Side-chain replacements in a minibinder to a Trichuris phosphoglycerate mutase family protein

The starting design was an 88-residue minibinder of three helices and one strand, modelled against a phosphoglycerate mutase family protein from Trichuris.

Target sequence: MVNGRRIRSSLPSGITDLNATNVLQGHTDSPLNSLGRWQASRLGEYFAESGAVFTAAFSSDLIRAVETVQLILEKQPCSNKPVNVQKDPALRERHYGSYEGTKTAKFLAEAKKRGVKPEFYTPDTVEPVPKLAERIENWFQRCWHSARENDSLLVVAHGGSIRRLFAYFYDSLKCEFAAERGRVVAIAPNTAFSIFLVRLPKDADDKQVVMRCEALHEVQHLSGGSVAK

Starting binder sequence: MKDYFKSFESLLSKNGYYYRFIFVVMNDNPIFQAFFLIFMSILFKLKKKKKKLKKKGASEEKIEKIDKLIKKVYELMQDFFQKFYEIF

Structure prediction before any mutation:
């Protein structure tokens, strides 16, 4: 249960206060909030209880992602984790330009007024989706080509950038999913995890990725207790 | 709970061709988080009720009814998150 007593007591009455703090972060280097820290630690405990082994770890270089991966890895025995986390700006959230620090509701209302889904609303200073897609796809190709047999790669990235990457997996790489496309590309809750089994490239020029989704947007670490039920 | 990690090692040993990505989403949007926690609170209460009913030896029909309700809440939660940004 996610700090449920405090969260439960404030949810119905606290939505207005949450709106006041609900701003577009994008590339703004805001720190992880206390709920996010709790969720990351809970996932770390889940991975440790499950016996997870990570041979490499990557994150966005934004501090909230770095803190998340650090909190996860703090729970792992030293034998089950890499020494260093590789920070990469290619894994950053969408850049929201001049909208960063302004209320998310303003951006959403403008997109709605224009009849455009928020993911495709790209006023002058906002990073176009094709540019975001290019950087995250290129990151994946580099990571895929440097992977080794039996690697287990932990990657912490952001909701917008992960949905673009999973769209690439579904639409371009034809990754095997048990779920419909809409569920694959949905924005997932904080610390949701997904697991992919990926074939090694044949050589340095291989572009034919073969992969299967083993777990999609899982949140069982947040359902309370050691529990899991 | 599905055991993704113990079976991972066995699978990789057999095939030798594969490795694993584990992607974790950083999404601390406070409105999204508030609704997510409402859904998780409902699920927690239902799972607790199921556990109590099992301890009392409730019928298979009562347990199945709770399981269907738990499944329905998961489906509603997934639908909500799928549509979250589509609505706004």
């Amino acid at each position: 249960m996610v700090n449920g007593r405090r969260i439960r007591s404030s949810l119905p009455s606290g939505i207005t206060d949450l709106n006041a703090t609900n701003v577009l972060q994008g590339h703004t280097d805001s720190p992880l909030n206390s709920l996010g820290r709790w969720q990351a630690s809970r996932l770390g405990e889940y991975f440790a209880e499950s016996g997870a082994v990570f041979t490499a770890a990557f994150s966005s270089d934004l501090i909230r992602a770095v803190e998340t991966v650090q909190l996860i890895l703090e729970k792992q025995p030293c034998s089950n984790k890499p020494v260093n986390v590789q920070k990469d700006p290619a894994l950053r959230e969408r850049h929201y330009g001049s909208y960063e620090g302004t209320k998310t509701a303003k951006f959403l209302a403008e997109a709605k007024k224009r009849g455009v889904k928020p993911e495709f609303y790209t006023p002058d200073t906002v990073e176009p989706v094709p540019k975001l897609a290019e950087r995250i796809e290129n990151w994946f190709q580099r990571c895929w080509h440097s992977a080794r047999e039996n690697d287990s790669l932990l990657v912490v990235a952001h909701g917008g950038s992960i949905r673009r990457l999973f769209a690439y997996f579904y639409d371009s790489l034809k990754c095997e999913f048990a779920a419909e496309r809409g569920r694959v590309v949905a924005i997932a809750p904080n610390t949701a995890f997904s697991i992919f089994l990926v074939r090694l490239p044949k050589d340095a020029d291989d572009k034919q990725v073969v992969m299967r989704c083993e777990a999609l947007h899982e949140v069982q670490h947040l359902s309370g207790g050691s529990v899991a039920k | 709970m599905k055991d993704y990690f113990k079976s991972f090692e066995s699978l990789l040993s057999k095939n030798g061709y594969y490795y694993r990505f584990i992607f974790v989403v950083m999404n601390d949007n406070p409105i999204f988080q508030a609704f997510f926690l409402i859904f998780m609170s409902i699920l927690f209460k239902l799972k607790k009720k199921k556990k109590k009913l099992k301890k009392k030896g409730a019928s298979e029909e009562k347990i199945e009814k709770i399981d269907k309700l738990i499944k329905k809440v998961y489906e509603l939660m997934q639908d909500f998150f799928q549509k979250f940004y589509e609505i706004f």

The binder's strand, Y18 to M26, lay between two target strands and formed backbone hydrogen bonds with both. Its first helix rested against target F47 and I195, its second against P189 and L222, and its third near R183 and I187. All structures and effects on binding described here were computed, not measured. Each candidate was built from the best design so far, the baseline, and its replacements were carried forward only if it improved on that design.

(1) Carrying Y4M+F21W+D28N, the binder was predicted to bind less well than the baseline. In the first helix, M4 lost the tyrosine's hydrogen bond to target E218 and its contacts with F193 and I195. W21 kept the phenylalanine's hydrophobic neighbours and added target W139, while N28 formed hydrogen bonds to target P31 and N33. The losses at position 4 or crowding at 21 may have outweighed these gains, but the effects could not be separated.

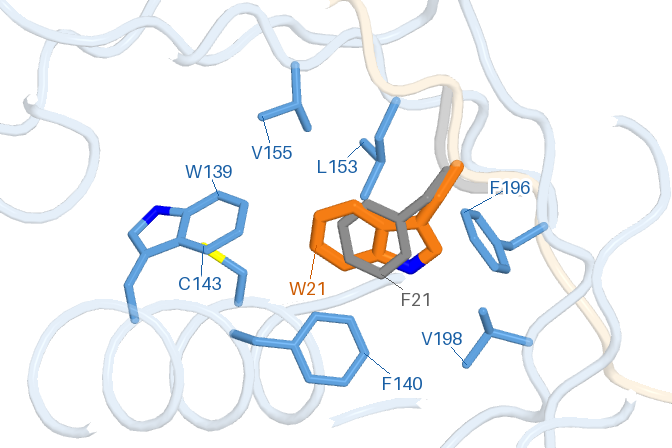
Binder F21W among target W139, F140, C143 and L153, with the old side chain in gray, the new in orange and target residues in blue. Throughout, dashed lines are the polar contacts of just the one model drawn; some don't hold up in repeat predictions, and the text doesn't count them.

(2) Under F21R, the predicted affinity moved downward. Binder F21 had occupied a hydrophobic pocket lined by target F140, C143, L153, V155 and V198. The arginine instead formed a salt bridge with target E214 and took the backbone partners previously held by binder R20, and the binder settled in a different position. The strand appeared to have slipped out of register, plausibly because burying a charge in that pocket was costly.

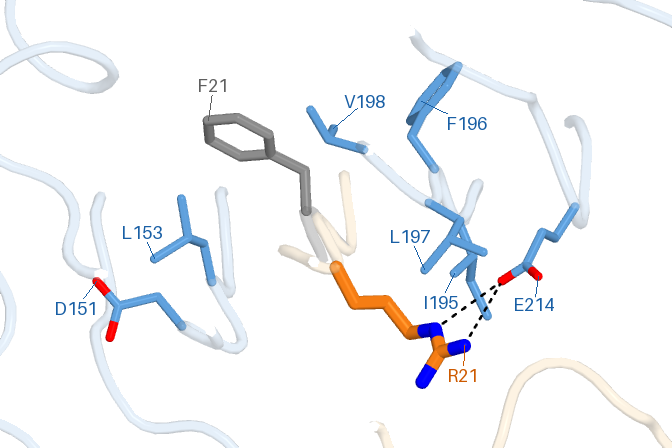
Binder F21R with target D151, L153, I195 and E214.

(3) With Y85S, predicted binding improved greatly. The tyrosine, in the third helix, had simply rested against target I187. Serine kept that contact, reached A186 and hydrogen-bonded to the backbone of I187, while its own backbone bonded to target R163. The smaller side chain probably let the helix end approach closely enough for these polar interactions. This candidate became the baseline.

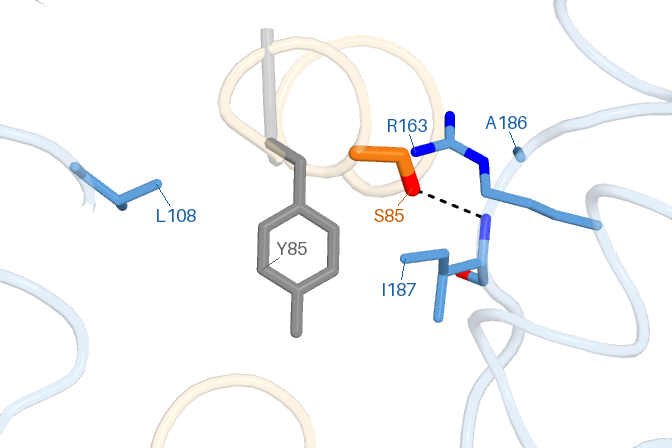
Binder Y85S beside target R163, A186 and I187.

(4) Carrying F21L+F36W+F88N, the binder formed a weaker predicted interaction than the baseline. L21 remained hydrophobic but no longer reached target C143 or V155, which suggested an underfilled pocket. W36, in the second helix, lost target V219, and the terminal N88 lost T104. Each replacement gave up some contact, so none could be held solely responsible.

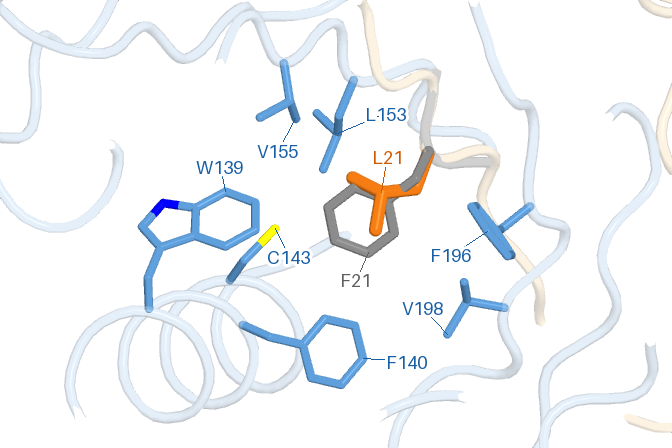
Binder F21L among target F140, C143, L153 and V155.

(5) Carrying N27A, the binder was impaired in predicted binding. In the loop just after the strand, the asparagine side chain had hydrogen-bonded to the backbone of target A188. Alanine touched target P189 and N190 and kept the main-chain bond to N190, but could not replace the side-chain bond. A methyl group may have offered too little, in either polarity or bulk, to hold this junction.

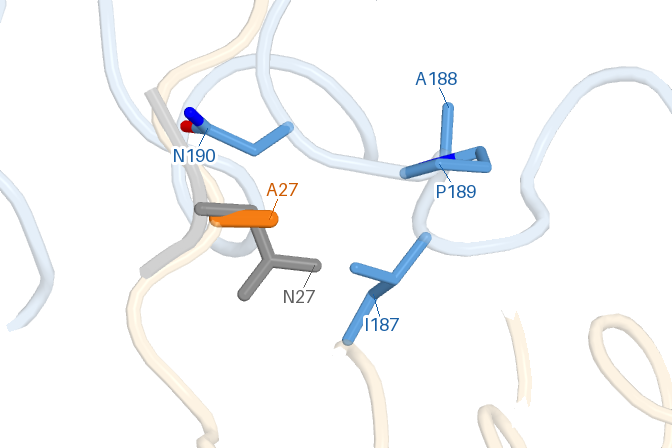
Binder N27A beside target A188, P189 and N190.

(6) Under M26G+S41Q+Q82R, the computed affinity fell sharply. Glycine at the strand's end lost the methionine's contacts with target L32, R64 and H158 and its backbone bond to G159, and neighbouring binder V25 and N27 also lost contacts. Q41 no longer touched the target, and R82 placed a positive charge beside target R183. A loosened strand end was a plausible cause, although charge repulsion could have contributed.

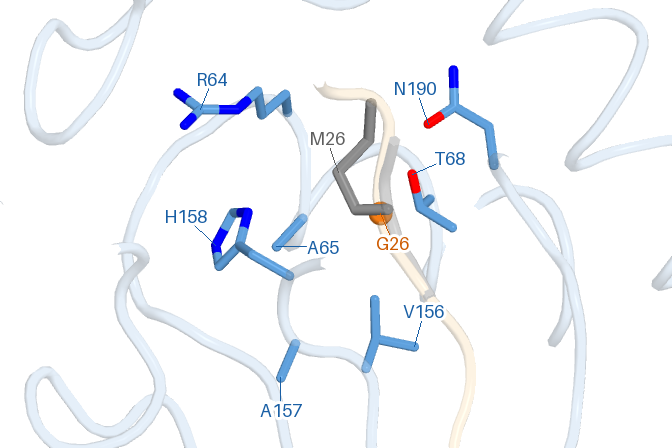
Binder M26G near target R64, A157 and H158.

(7) With Y17G+R20Q+Q78Y, predicted binding improved. G17, just before the strand, exchanged the tyrosine's side-chain contacts for a backbone hydrogen bond to target E149. Q20 preserved the strand pairing and, though it lost target I195, gained a hydrogen bond to S152. In the third helix, Y78 stayed against target R183 and reached H217, bonding to its backbone. Any of these new bonds might have helped, and all three replacements entered the baseline together.

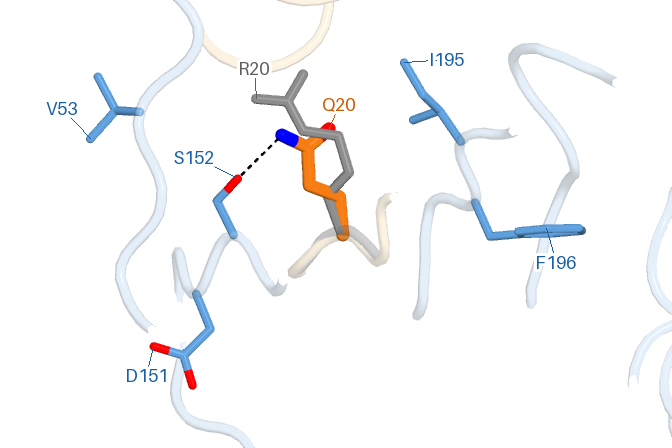
Binder R20Q near target D151, S152 and I195.

(8) Carrying I87V, the binder formed a predicted interaction that matched that of the baseline. Both side chains, near the binder's C-terminus, touched target L108. The extra carbon of isoleucine apparently added little at this peripheral contact, and the baseline was retained.

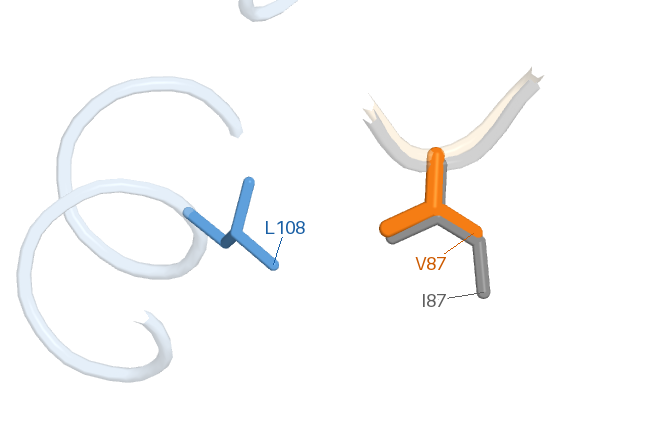
Binder I87V beside target L108.

(9) Carrying I31E, the binder was essentially unchanged in predicted binding. The isoleucine, early in the second helix, had only grazed target L18, N19 and N22, whereas glutamate hydrogen-bonded to N22. A bond at the edge of an interface often just replaces one to water, which may explain the lack of benefit.

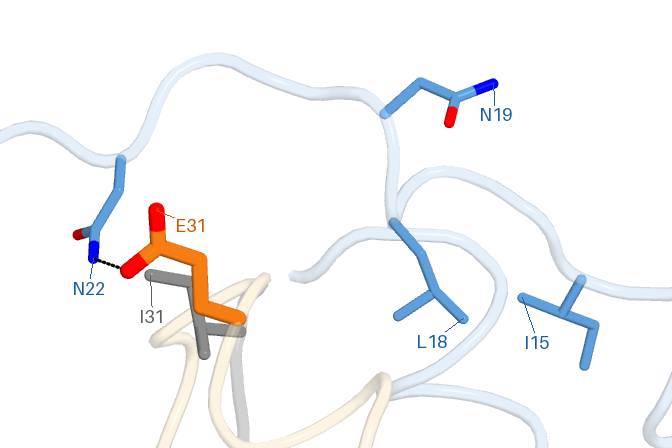
Binder I31E near target L18, N19 and N22.

(10) Under Y19F+V25A+D28E, the predicted affinity did not move appreciably. In the strand, F19 kept all the tyrosine's contacts, including target W144, L153 and L200, so the hydroxyl seemed dispensable. A25 lost side-chain contact with target I162, A188 and A192 but kept its backbone bonds. In the loop, E28 gained a salt bridge with target R64 and a bond to the backbone of N33. These changes were either individually small or cancelled one another.

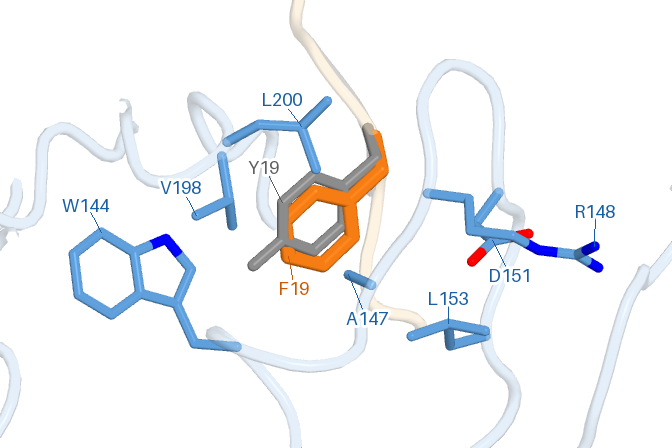
Binder Y19F among target W144, A147, L153 and L200.

(11) With D28E alone, predicted binding held steady. The aspartate had made only glancing contact with the target, and the longer glutamate hydrogen-bonded to the side chain and backbone of target N33. The salt bridge to R64 did not recur. This lack of gain made it less likely that E28 had masked a large cost of V25A in the previous candidate.

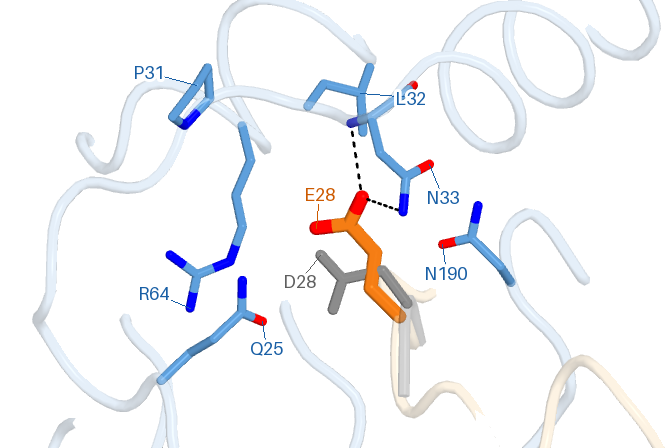
Binder D28E near target Q25, N33 and R64.

(12) Carrying Y19F+M26L+I87L, the binder formed an interaction predicted to be about as strong as the baseline's. F19 again reproduced the tyrosine's contacts, and L87 only brushed target L108. Unlike glycine, L26 kept both backbone bonds and still lay against target R64, A65, T68, V156 and H158. A medium-sized hydrophobic side chain appeared sufficient at the strand's end.

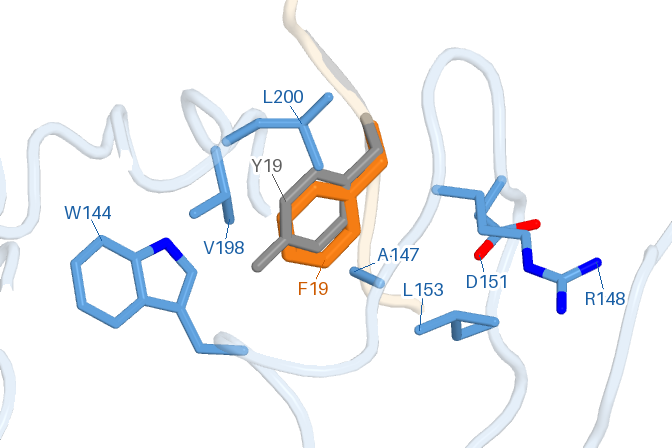
Binder Y19F beside target W144, D151, V198 and L200.

(13) Carrying I22V+M26L+Q82E, the binder showed no clear change in predicted binding. V22 lost target S152 but kept the hydrophobic group of F47, F54, L154 and I195, and L26 behaved as before. E82 exchanged the glutamine's hydrogen bonds to target E180 and R183 for a salt bridge with R183. The charge suited that arginine, but proximity to acidic E180 may have offset any advantage.

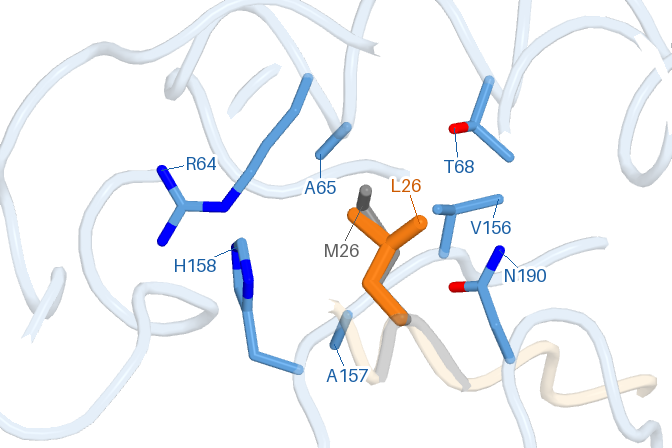
Binder M26L among target R64, A65, T68 and H158.

(14) Under N27Y+Y74I+F88Q, the modelled affinity stayed about level. Y27 lacked the bond to target A188, as alanine had, but its ring lay against G159 and I187 and its backbone still bonded to N190. Bulk may therefore have substituted for the hydrogen bond. I74 lost the tyrosine's bond to target S223, and Q88 moved from target T104 to I187, with no evident net cost.

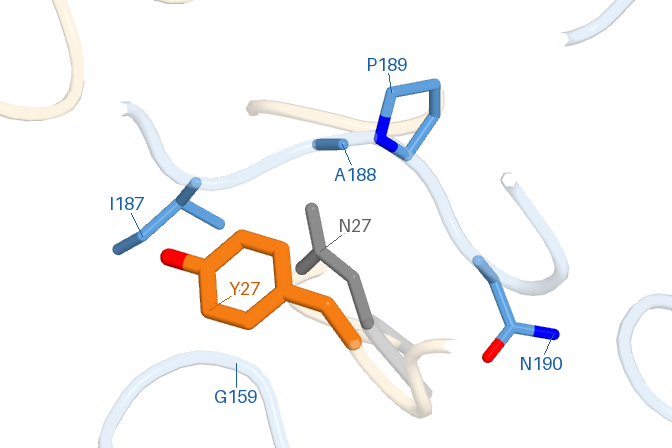
Binder N27Y beside target G159, I187 and N190.

(15) With L12S+V24K+P30H, predicted binding weakened. K24 put a charged side chain among target L43, I72 and V156 without an acidic partner and lost the valine's contact with F47. Nearby, binder V25 and N27 lost backbone bonds to the target. S12 largely withdrew from target N150, while H30 gained a backbone bond to N22. The lysine was the likeliest cause, although it was not tested alone.

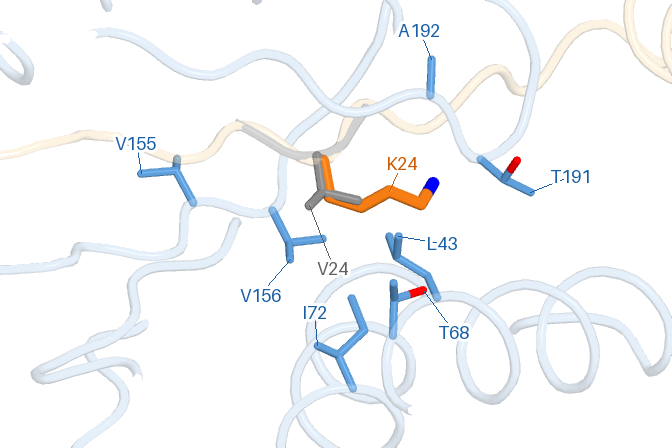
Binder V24K among target L43, T68, I72 and V156.

(16) Carrying M1A+F21D+F81I, the binder formed a weaker computed interaction than the baseline. D21 kept its backbone bond to target F196, but of the pocket residues it touched only L153. I81 lost target A188, and the N-terminal A1 hardly engaged the target. A short, charged side chain in a hydrophobic pocket was the probable liability, consistent with the other results at position 21.

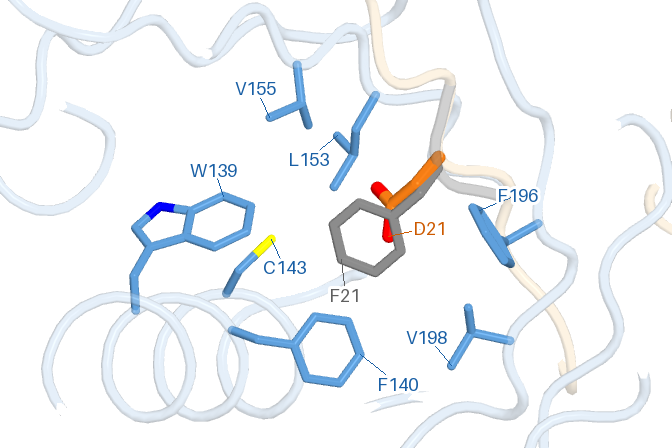
Binder F21D among target F140, C143, L153 and V155.

The best design was candidate 7, which carried Y17G+R20Q+Q78Y+Y85S relative to the start. Its interface was modelled with confidence, and its predicted binding was far better than that of the starting design.

Final binder sequence: MKDYFKSFESLLSKNGGYYQFIFVVMNDNPIFQAFFLIFMSILFKLKKKKKKLKKKGASEEKIEKIDKLIKKVYELMYDFFQKFSEIF

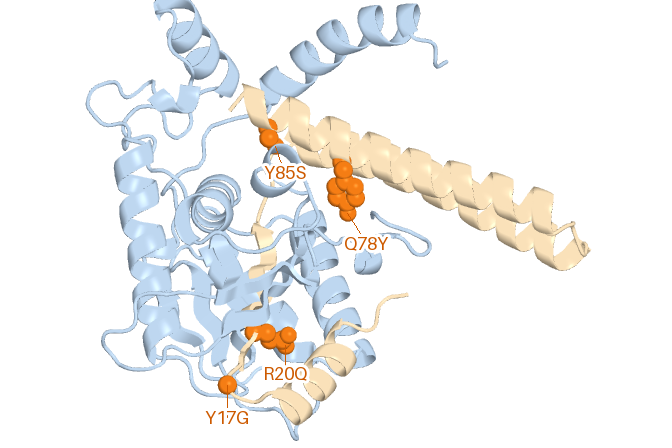
The final complex, with the target in pale blue, the binder in pale orange and the side chains that differ from the start as orange spheres.

Overall, the predictions favored a binder strand paired on both edges and anchored by hydrophobic side chains: aromatic residues at binder positions 19, 21 and 23, aliphatic ones at 22 and 24, and methionine or leucine at 26. Phenylalanine appeared best suited to position 21, since every candidate that replaced it fared worse. Position 27 seemed to need either a hydrogen-bond donor or a bulky ring.

The clearest predicted gain came from a small hydroxyl-bearing residue at binder position 85, against the backbone of target I187. Glycine at 17, glutamine at 20 and tyrosine at 78 were favored as a set. The predictions argued against charge at 21 and, less directly, against charge at 24 or glycine at 26, while extra polar contacts at the peripheral positions 28 and 31 offered no clear benefit.